The target is a pentapeptide repeat-containing protein from Vibrio anguillarum.

Target sequence: MDFTNSKLFELKFQDSKLVGVDWTKATWPVYHSDFELSFKRCILNDSSFFGLTLNELVLDECKLHDVDFREGNFAGSIMIYSDF

Starting binder sequence: NSSSKSSISLSMDFTFEDADDGAFFKIVIKILRSDGDDEEEYEKEVESKSAEEFLESLYNVFKEVEVDLDDANVRLQLKLIEIALESIEEELKQ

Co-folded model of the target and the binder:
Amino acid sequence: MDFTNSKLFELKFQDSKLVGVDWTKATWPVYHSDFELSFKRCILNDSSFFGLTLNELVLDECKLHDVDFREGNFAGSIMIYSDF
Amino acid sequence: NSSSKSSISLSMDFTFEDADDGAFFKIVIKILRSDGDDEEEYEKEVESKSAEEFLESLYNVFKEVEVDLDDANVRLQLKLIEIALESIEEELKQ
């Protein structure tokens, strides 16, 4: 029937101290449907996602003090068990 | 579109481990490649205490398994890893 391609690019950071990281330095495509980014048990304090649209971001058990989410769109992202 | 259809799934799991004998970077890479009738699954692991060696090894793995380095998602993932490594190294200088 349908043998569609797919798929799927996933990047997970886990158990990592990622303090003060400017994630806006990457070349984010305007639209991408097949990329999932997740952080589990990471310390992301002082990092920046300023102005990014990330609809499939996962933040699980993370430290998120002073993270810059301003001017972004994170609808659809999952942020659980995390400390802001 | 009549040529053989291929697909790729690329899953990477990055960790920065702070062990007693020194901190190191680790990534586990799972690649599932379908090429018409055949499927190939690779799992590779890269570890290094040097971010420069880590990135070089990661690039070599991608070349070995023939991941398309011009793919926008592949380039994005590599850049995200590079940004993380730069930040970790900068912190370690303190």
């Amino acid at each position: 029937m349908d043998f569609t391609n797919s798929k799927l690019f996933e990047l997970k950071f886990q158990d990592s101290k990622l303090v003060g990281v400017d994630w806006t330095k990457a070349t984010w495509p305007v639209y991408h449907s097949d990329f999932e980014l997740s952080f589990k048990r990471c310390i992301l304090n002082d990092s920046s996602f300023f102005g990014l649209t990330l609809n499939e971001l996962v933040l699980d058990e993370c430290k998120l003090h002073d993270v810059d989410f301003r001017e972004g769109n994170f609808a659809g992202s999952i942020m659980i068990y995390s400390d802001f | 579109n009549s040529s053989s259809k291929s697909s790729i799934s690329l899953s990477m799991d990055f960790t920065f481990e702070d062990a007693d004998d020194g901190a190191f970077f680790k990534i586990v890479i799972k690649i599932l490649r379908s090429d018409g009738d055949d499927e190939e699954e690779y799992e590779k692991e890269v570890e290094s205490k040097s971010a420069e060696e880590f990135l070089e090894s990661l690039y070599n793995v991608f070349k070995e398994v023939e991941v398309d380095l011009d793919d926008a998602n592949v380039r994005l993932q590599l850049k995200l890893i590079e940004i993380a490594l730069e930040s970790i190294e900068e912190e370690l200088k303190q």

Every structure and outcome described here is computed, and none has been measured.

What does p.Leu76Tyr do in the binder's second helix, where leucine rests against target Trp28 and Phe35? It is predicted to diminish binding. Tyrosine also reaches target Ala26 and Thr27, but binder Leu80 loses target Trp28, and the binder's first strand gives up backbone hydrogen bonds. The larger ring may unsettle the fit, and the starting design remains the incumbent.

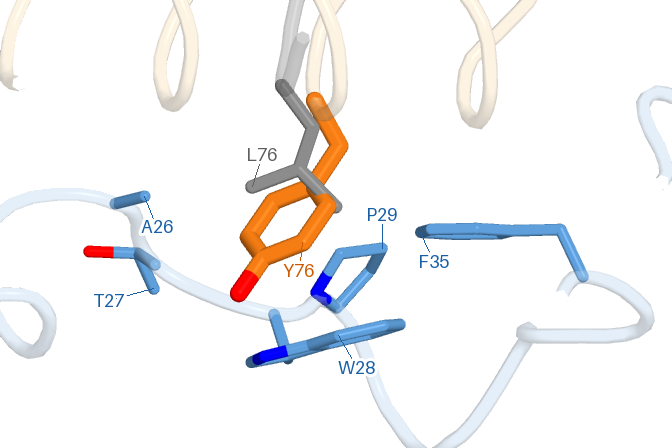
Binder p.Leu76Tyr near target Trp28 and Phe35, with the old side chain gray, the new one orange and target residues blue. These views use one predicted model apiece and draw its polar contacts as dashes; the text counts only contacts that most of the models share.

How do p.Asp13His, p.Gln77Trp and p.Leu80Val fare together? Binder Asp13 hydrogen-bonds to target Gln14, Gln77 touches target Phe9, Leu11 and Phe35, and Leu80 fills a hydrophobic patch around target Trp23. The design is expected to reduce affinity. Trp77 adds target Glu10, while Val80 gains Phe13 but loses Ala26, Phe35 and Leu37. Valine may be too short, though its effect is not isolated.

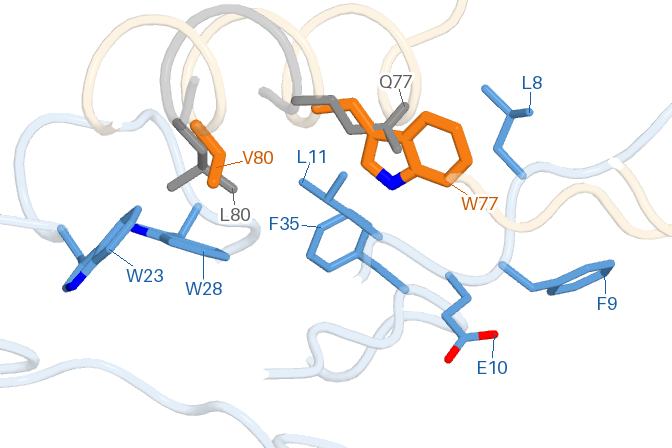
Binder p.Leu80Val and p.Gln77Trp among target Phe9, Leu11, Trp23 and Phe35.

What follows from p.Asn73Met, at a helix position touching only target Phe9? The mutation is predicted to boost binding, and this design becomes the incumbent. Methionine keeps Phe9 and extends to target Pro29, His32 and Phe35. A flexible, nonpolar side chain probably suits these rings better than a short, polar amide.

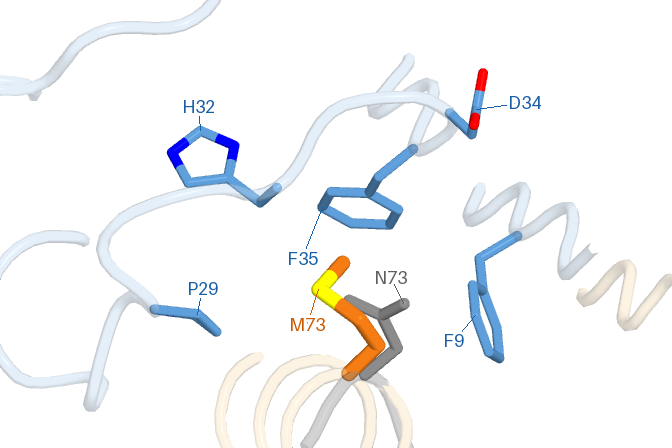
Binder p.Asn73Met beside target Phe9, Pro29, His32 and Phe35.

What about p.Phe14Asp, p.Thr15His and p.Lys79Trp? Binder Phe14 pairs its backbone with target Lys12 and Gln14 and lies against Phe13. Binder Thr15 grazes the target, and Lys79 touches target Ala26. A large reduction in affinity is expected. Trp79 bonds to the target Lys25 backbone, but the binder shifts, and positions 10 and 14 lose their strand pairing. Putting a charge in place of the Phe14 ring is a plausible contributor.

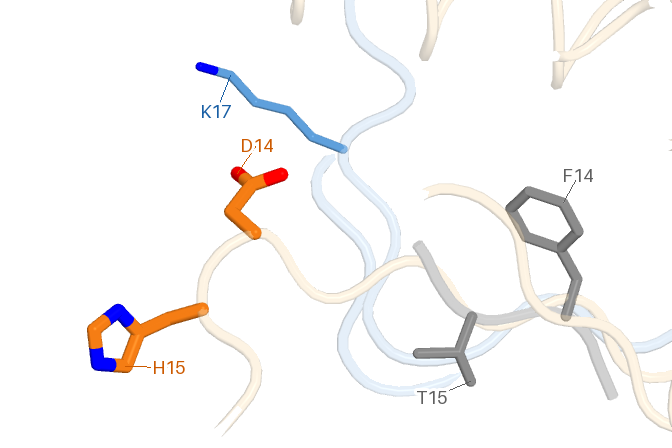
Binder p.Phe14Asp and p.Thr15His near target Lys17, with the old binder laid onto the new pose.

How does p.Phe14Trp behave alongside p.Asn1Arg and p.Leu76Tyr? Binder Phe14 lies on target Phe13, Asn1 has no lasting contact, and Leu76 meets target Trp28, Pro29 and Phe35. This set is predicted to diminish binding sharply. Trp14 touches only target Ser16, and positions 10 and 14 again come unpaired. Tryptophan may be too bulky, although Tyr76 is already unfavorable alone.

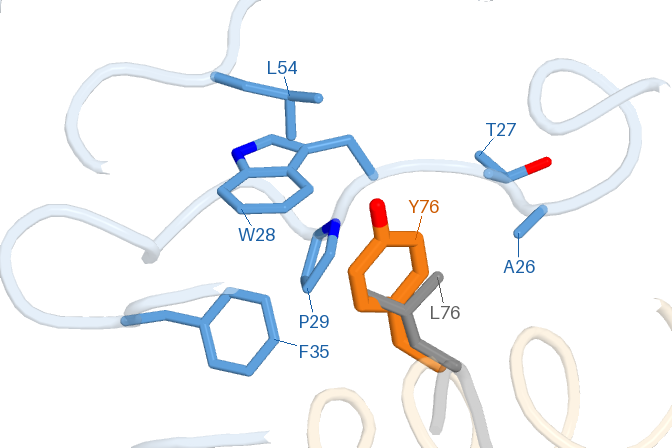
Binder p.Leu76Tyr beside target Ala26, Thr27, Trp28, Pro29 and Phe35.

Does p.Lys5Arg matter, early in the binder's strand, where lysine brushes target Thr4 and Asn5? Predicted binding is essentially unchanged, so the incumbent stays. Arginine touches target Asp2, but exchanging long, positive side chains at this fringe seems to count for little.

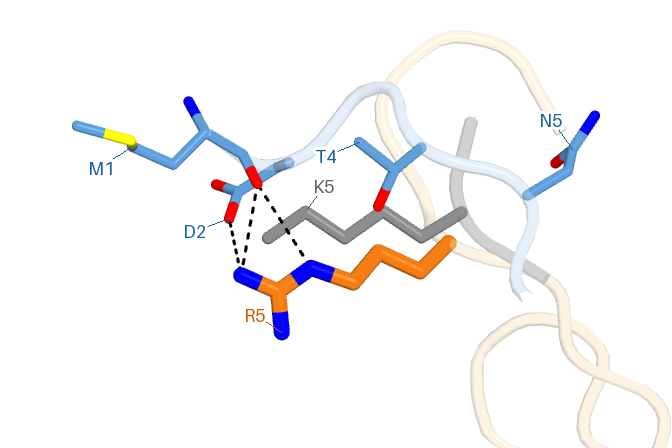
Binder p.Lys5Arg near target Asp2, Thr4 and Asn5.

What if p.Lys5Arg comes with p.Ser9Lys and p.Met12Leu? Binder Lys5 and Ser9 only skim the target, while Met12 pairs with target Glu10 and Lys12 and touches Leu11. The trio is expected to enhance affinity, and all three are carried forward. Lys9 lies against target Leu8 and forms a salt bridge with Glu10, while Leu12 preserves methionine's contacts. The charge pair is an appealing explanation, but leucine may contribute too.

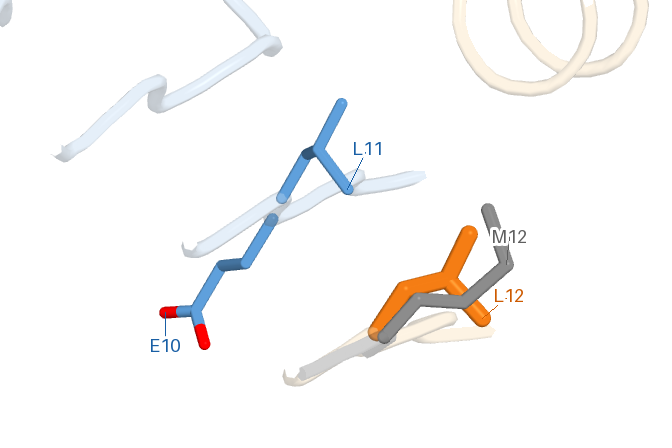
Binder p.Met12Leu beside target Glu10 and Leu11.

What comes of p.Ile8Arg, p.Leu10Ala and p.Asp68Asn? Binder Ile8 and Leu10 pair with the target strand from Ser6 to Glu10 and touch its Lys7 and Phe9, respectively. Binder loop residue Asp68 has no stable partner. The design is predicted to diminish binding greatly. The strand slips out of register, with Arg8 bonding to target Phe3 and Thr4, and Ala10 to Lys7 and Phe9. The original hydrophobic side chains probably help hold the alignment.

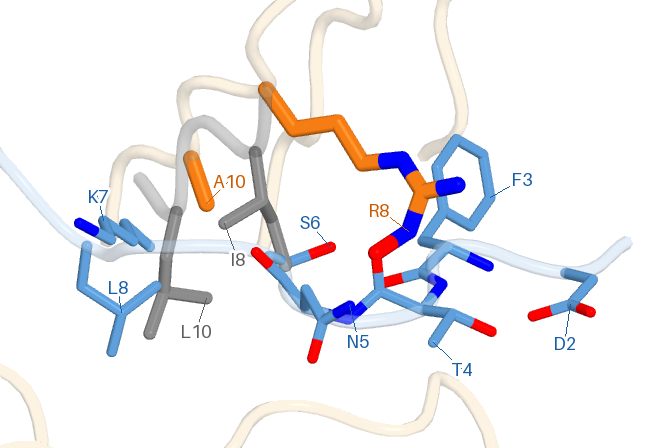
Binder p.Ile8Arg and p.Leu10Ala along target Asp2 through Leu8.

Where do p.Ser11Asn, p.Thr15Leu and p.Glu91Val lead? Binder Ser11 hydrogen-bonds to target Glu10, Thr15 skims target Gln14 and Asp15, and helix residue Glu91 has no steady contact in this incumbent. The mutations are expected to reduce affinity substantially. Asn11 keeps its bond and Leu15 settles against Gln14 and Asp15, yet distant binder Ser6 loses its hydrogen bonds to the target. The local contacts do not explain this.

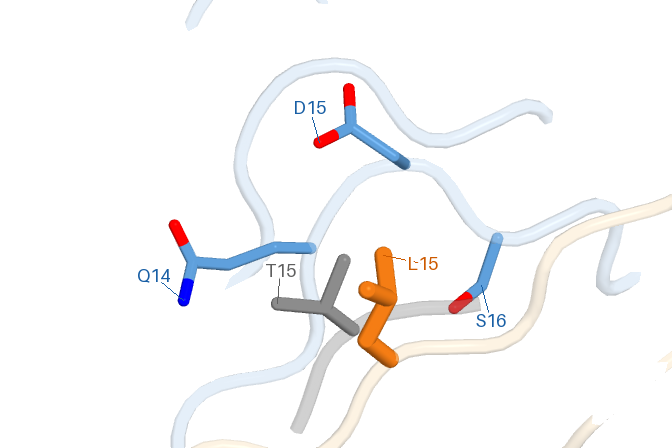
Binder p.Thr15Leu beside target Gln14, Asp15 and Ser16.

What is the effect of p.Phe14Met, p.Lys79Thr and p.Leu80Arg? Binder Phe14 touches target Phe13, Lys79 touches target Ala26, and Leu80 occupies the hydrophobic patch. Together the mutations are predicted to diminish binding markedly. Met14 and Thr79 keep the old contacts, but Arg80 loses target Trp28 and Phe35, and binder Ser6 comes unpaired. A charge among nonpolar residues is likely costly, though it cannot be blamed alone.

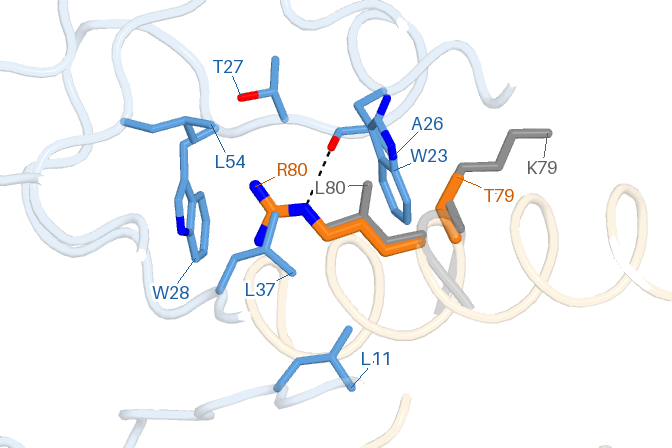
Binder p.Leu80Arg and p.Lys79Thr near target Leu11, Trp23, Ala26 and Leu37.

How does p.Glu91Gln play out near the helix's end, where glutamate currently has no firm partner? Expected affinity stays about level, and the incumbent stands. Glutamine touches target Lys17 and bonds to its backbone, but water may compete well for such a peripheral bond.

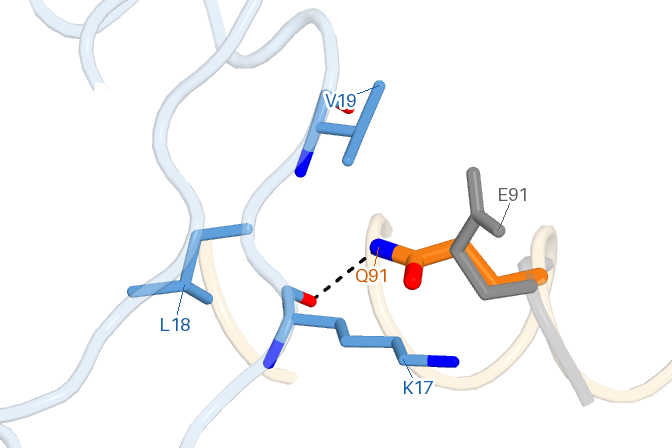
Binder p.Glu91Gln near target Lys17, Leu18 and Val19.

What happens with p.Leu12Arg, p.Phe14Gln and p.Ala84Tyr? Binder Leu12 and Phe14 pair with the target strand and cover its Leu11 and Phe13, and helix residue Ala84 also meets that Phe13. The design is expected to reduce affinity severely. The binder shifts, leaving Arg12 and Gln14 largely out of contact, while Tyr84 reaches target Ser16 and Leu18. Lost hydrophobic packing and added bulk could both be responsible.

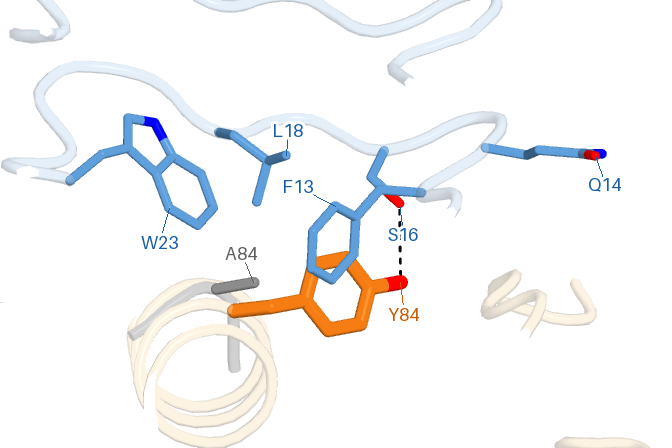
Binder p.Ala84Tyr near target Phe13, Ser16 and Leu18.

How about p.Thr15Ser, p.Gln77Met and p.Ile83Leu? Binder Thr15 grazes target Gln14 and Asp15. Binder Gln77 sits on target Phe9, Leu11 and Phe35 and bonds to the Glu10 backbone, and Ile83 touches target Val21, Trp23, Lys25 and Ala26. The combination is predicted to boost binding and becomes the incumbent. Ser15 rests on Gln14, Leu83 retains only Trp23 and Lys25, and Met77 keeps the packing without the hydrogen bond. Methionine may better match these nonpolar surroundings, but the credit cannot be divided.

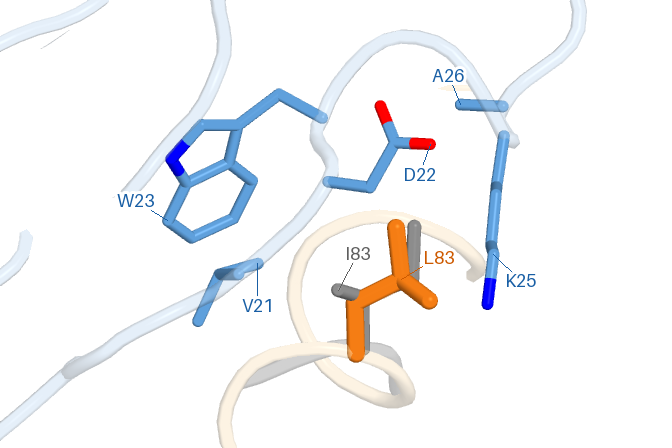
Binder p.Ile83Leu near target Val21, Trp23, Lys25 and Ala26.

What do p.Asp13Val, p.Met73Phe and p.Glu91Gln bring? Binder Asp13 bonds to target Gln14, Met73 lies among target Phe9, Pro29, His32 and Phe35, and Glu91 now forms a salt bridge with target Lys17. No clear change in binding is predicted, so none is kept. Val13 packs without the hydrogen bond, Phe73 trades target His32 for Tyr31, and Gln91 bonds to the Lys17 backbone. These positions may be tolerant, or the effects may cancel.

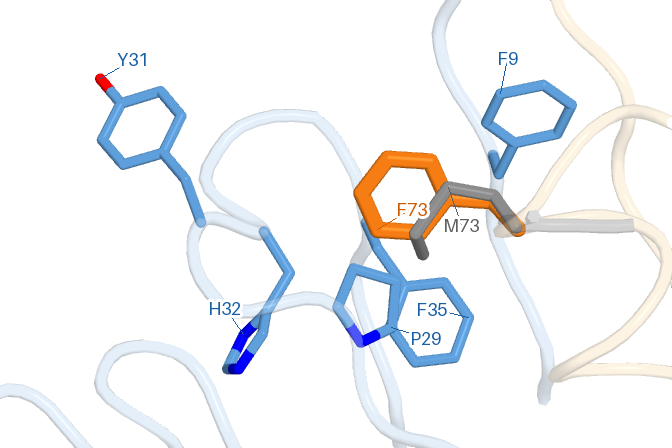
Binder p.Met73Phe among target Phe9, Pro29, Tyr31, His32 and Phe35.

What results from p.Arg5His, p.Phe16Tyr and p.Leu80Tyr? Binder Arg5 and Phe16 only brush the target, whereas Leu80 contacts target Leu11, Trp23, Trp28, Phe35 and Leu37. This design is expected to reduce affinity. Tyr16 bonds to the target Lys17 backbone and Tyr80 to target Trp28, but binder Leu83 loses target Trp23. The ring at 80 may crowd the patch despite the new bonds.

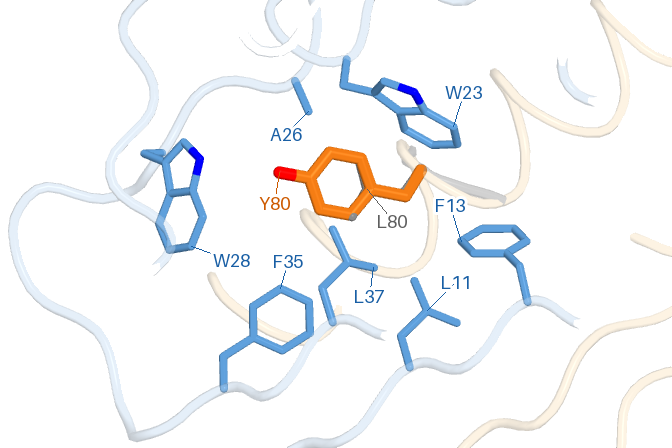
Binder p.Leu80Tyr among target Leu11, Trp23, Trp28 and Phe35.

How does the binder respond to p.Ser2Asp, p.Leu12Pro and p.Leu83Tyr? Its Ser2 grazes target Met1, its Leu12 pairs with target Glu10 and Lys12, and its Leu83 touches target Trp23 and Lys25. The mutations are predicted to diminish binding steeply. Proline has no backbone NH to donate, and the bond to Glu10 disappears. Tyr83 bonds to the Lys25 backbone but leaves Trp23. The interrupted strand pairing is a likely contributor.

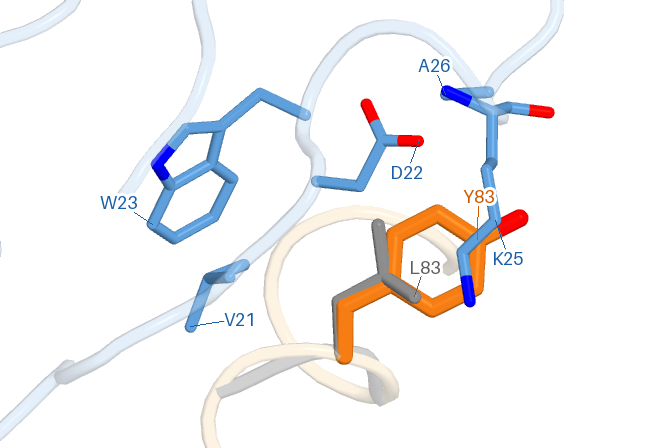
Binder p.Leu83Tyr near target Trp23, Lys25 and Ala26.

What becomes of a design with p.Lys9Ala, p.Asp71Pro and p.Leu80Phe? Binder Lys9 and loop residue Asp71 form salt bridges with target Glu10 and Lys7, respectively, and Leu80 fills the patch. The set is expected to reduce affinity. Both bridges vanish, binder Ile8 unpairs from target Ser6, and Phe80 gains target Phe13 and Ala26 but loses Phe35. The missing charges or the larger ring could account for it.

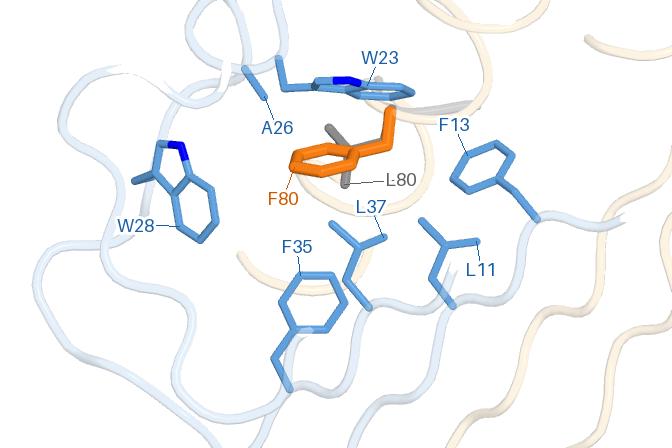
Binder p.Leu80Phe among target Leu11, Phe13, Trp23 and Phe35.

What does p.Lys9Arg do where lysine touches target Leu8 and forms a salt bridge with Glu10? Predicted binding holds about steady, and lysine stays. Arginine keeps the bridge and the Leu8 contact, suggesting that either positive side chain serves.

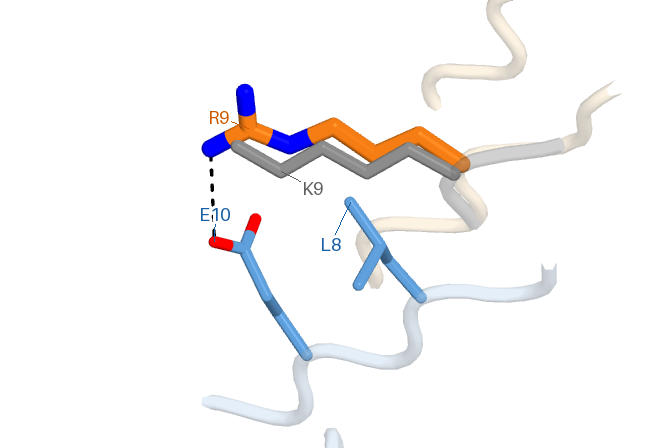
Binder p.Lys9Arg beside target Leu8 and Glu10.

The best design overall carries p.Lys5Arg, p.Ser9Lys, p.Met12Leu, p.Thr15Ser, p.Asn73Met, p.Gln77Met and p.Ile83Leu. It is predicted to bind far better than the starting design, with a confidently modelled interface.

Final binder sequence: NSSSRSSIKLSLDFSFEDADDGAFFKIVIKILRSDGDDEEEYEKEVESKSAEEFLESLYNVFKEVEVDLDDAMVRLMLKLIELALESIEEELKQ

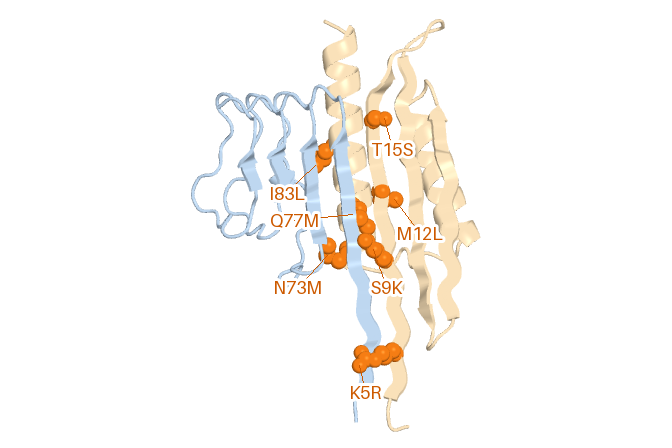
The final complex, with the target pale blue, the binder pale orange and side chains that differ from the start as orange spheres.

The predictions favor a binder whose strand pairs in register with target Asp2 through Gln14, while a helix covers the adjoining hydrophobic surface. On the binder strand, they favor Ile8, Leu10, Leu12 and Phe14, with lysine or arginine at 9 facing target Glu10. On the helix, they favor methionine, or possibly phenylalanine, at 73 against target Phe9, Pro29 and Phe35, and leucine at 76 and 80 against target Trp28 and its neighbors. Binder Met77, Leu83 and a small Ala84 complete the surface, while positions 5 and 91 accept conservative changes.

The predictions disfavor tyrosine at binder position 76. From combined mutations only, they also argue against proline in the paired strand, polar or charged replacements for its hydrophobic residues, and smaller, aromatic or charged substitutes for Leu80. Extra local contacts tend not to pay when the strand pairing suffers.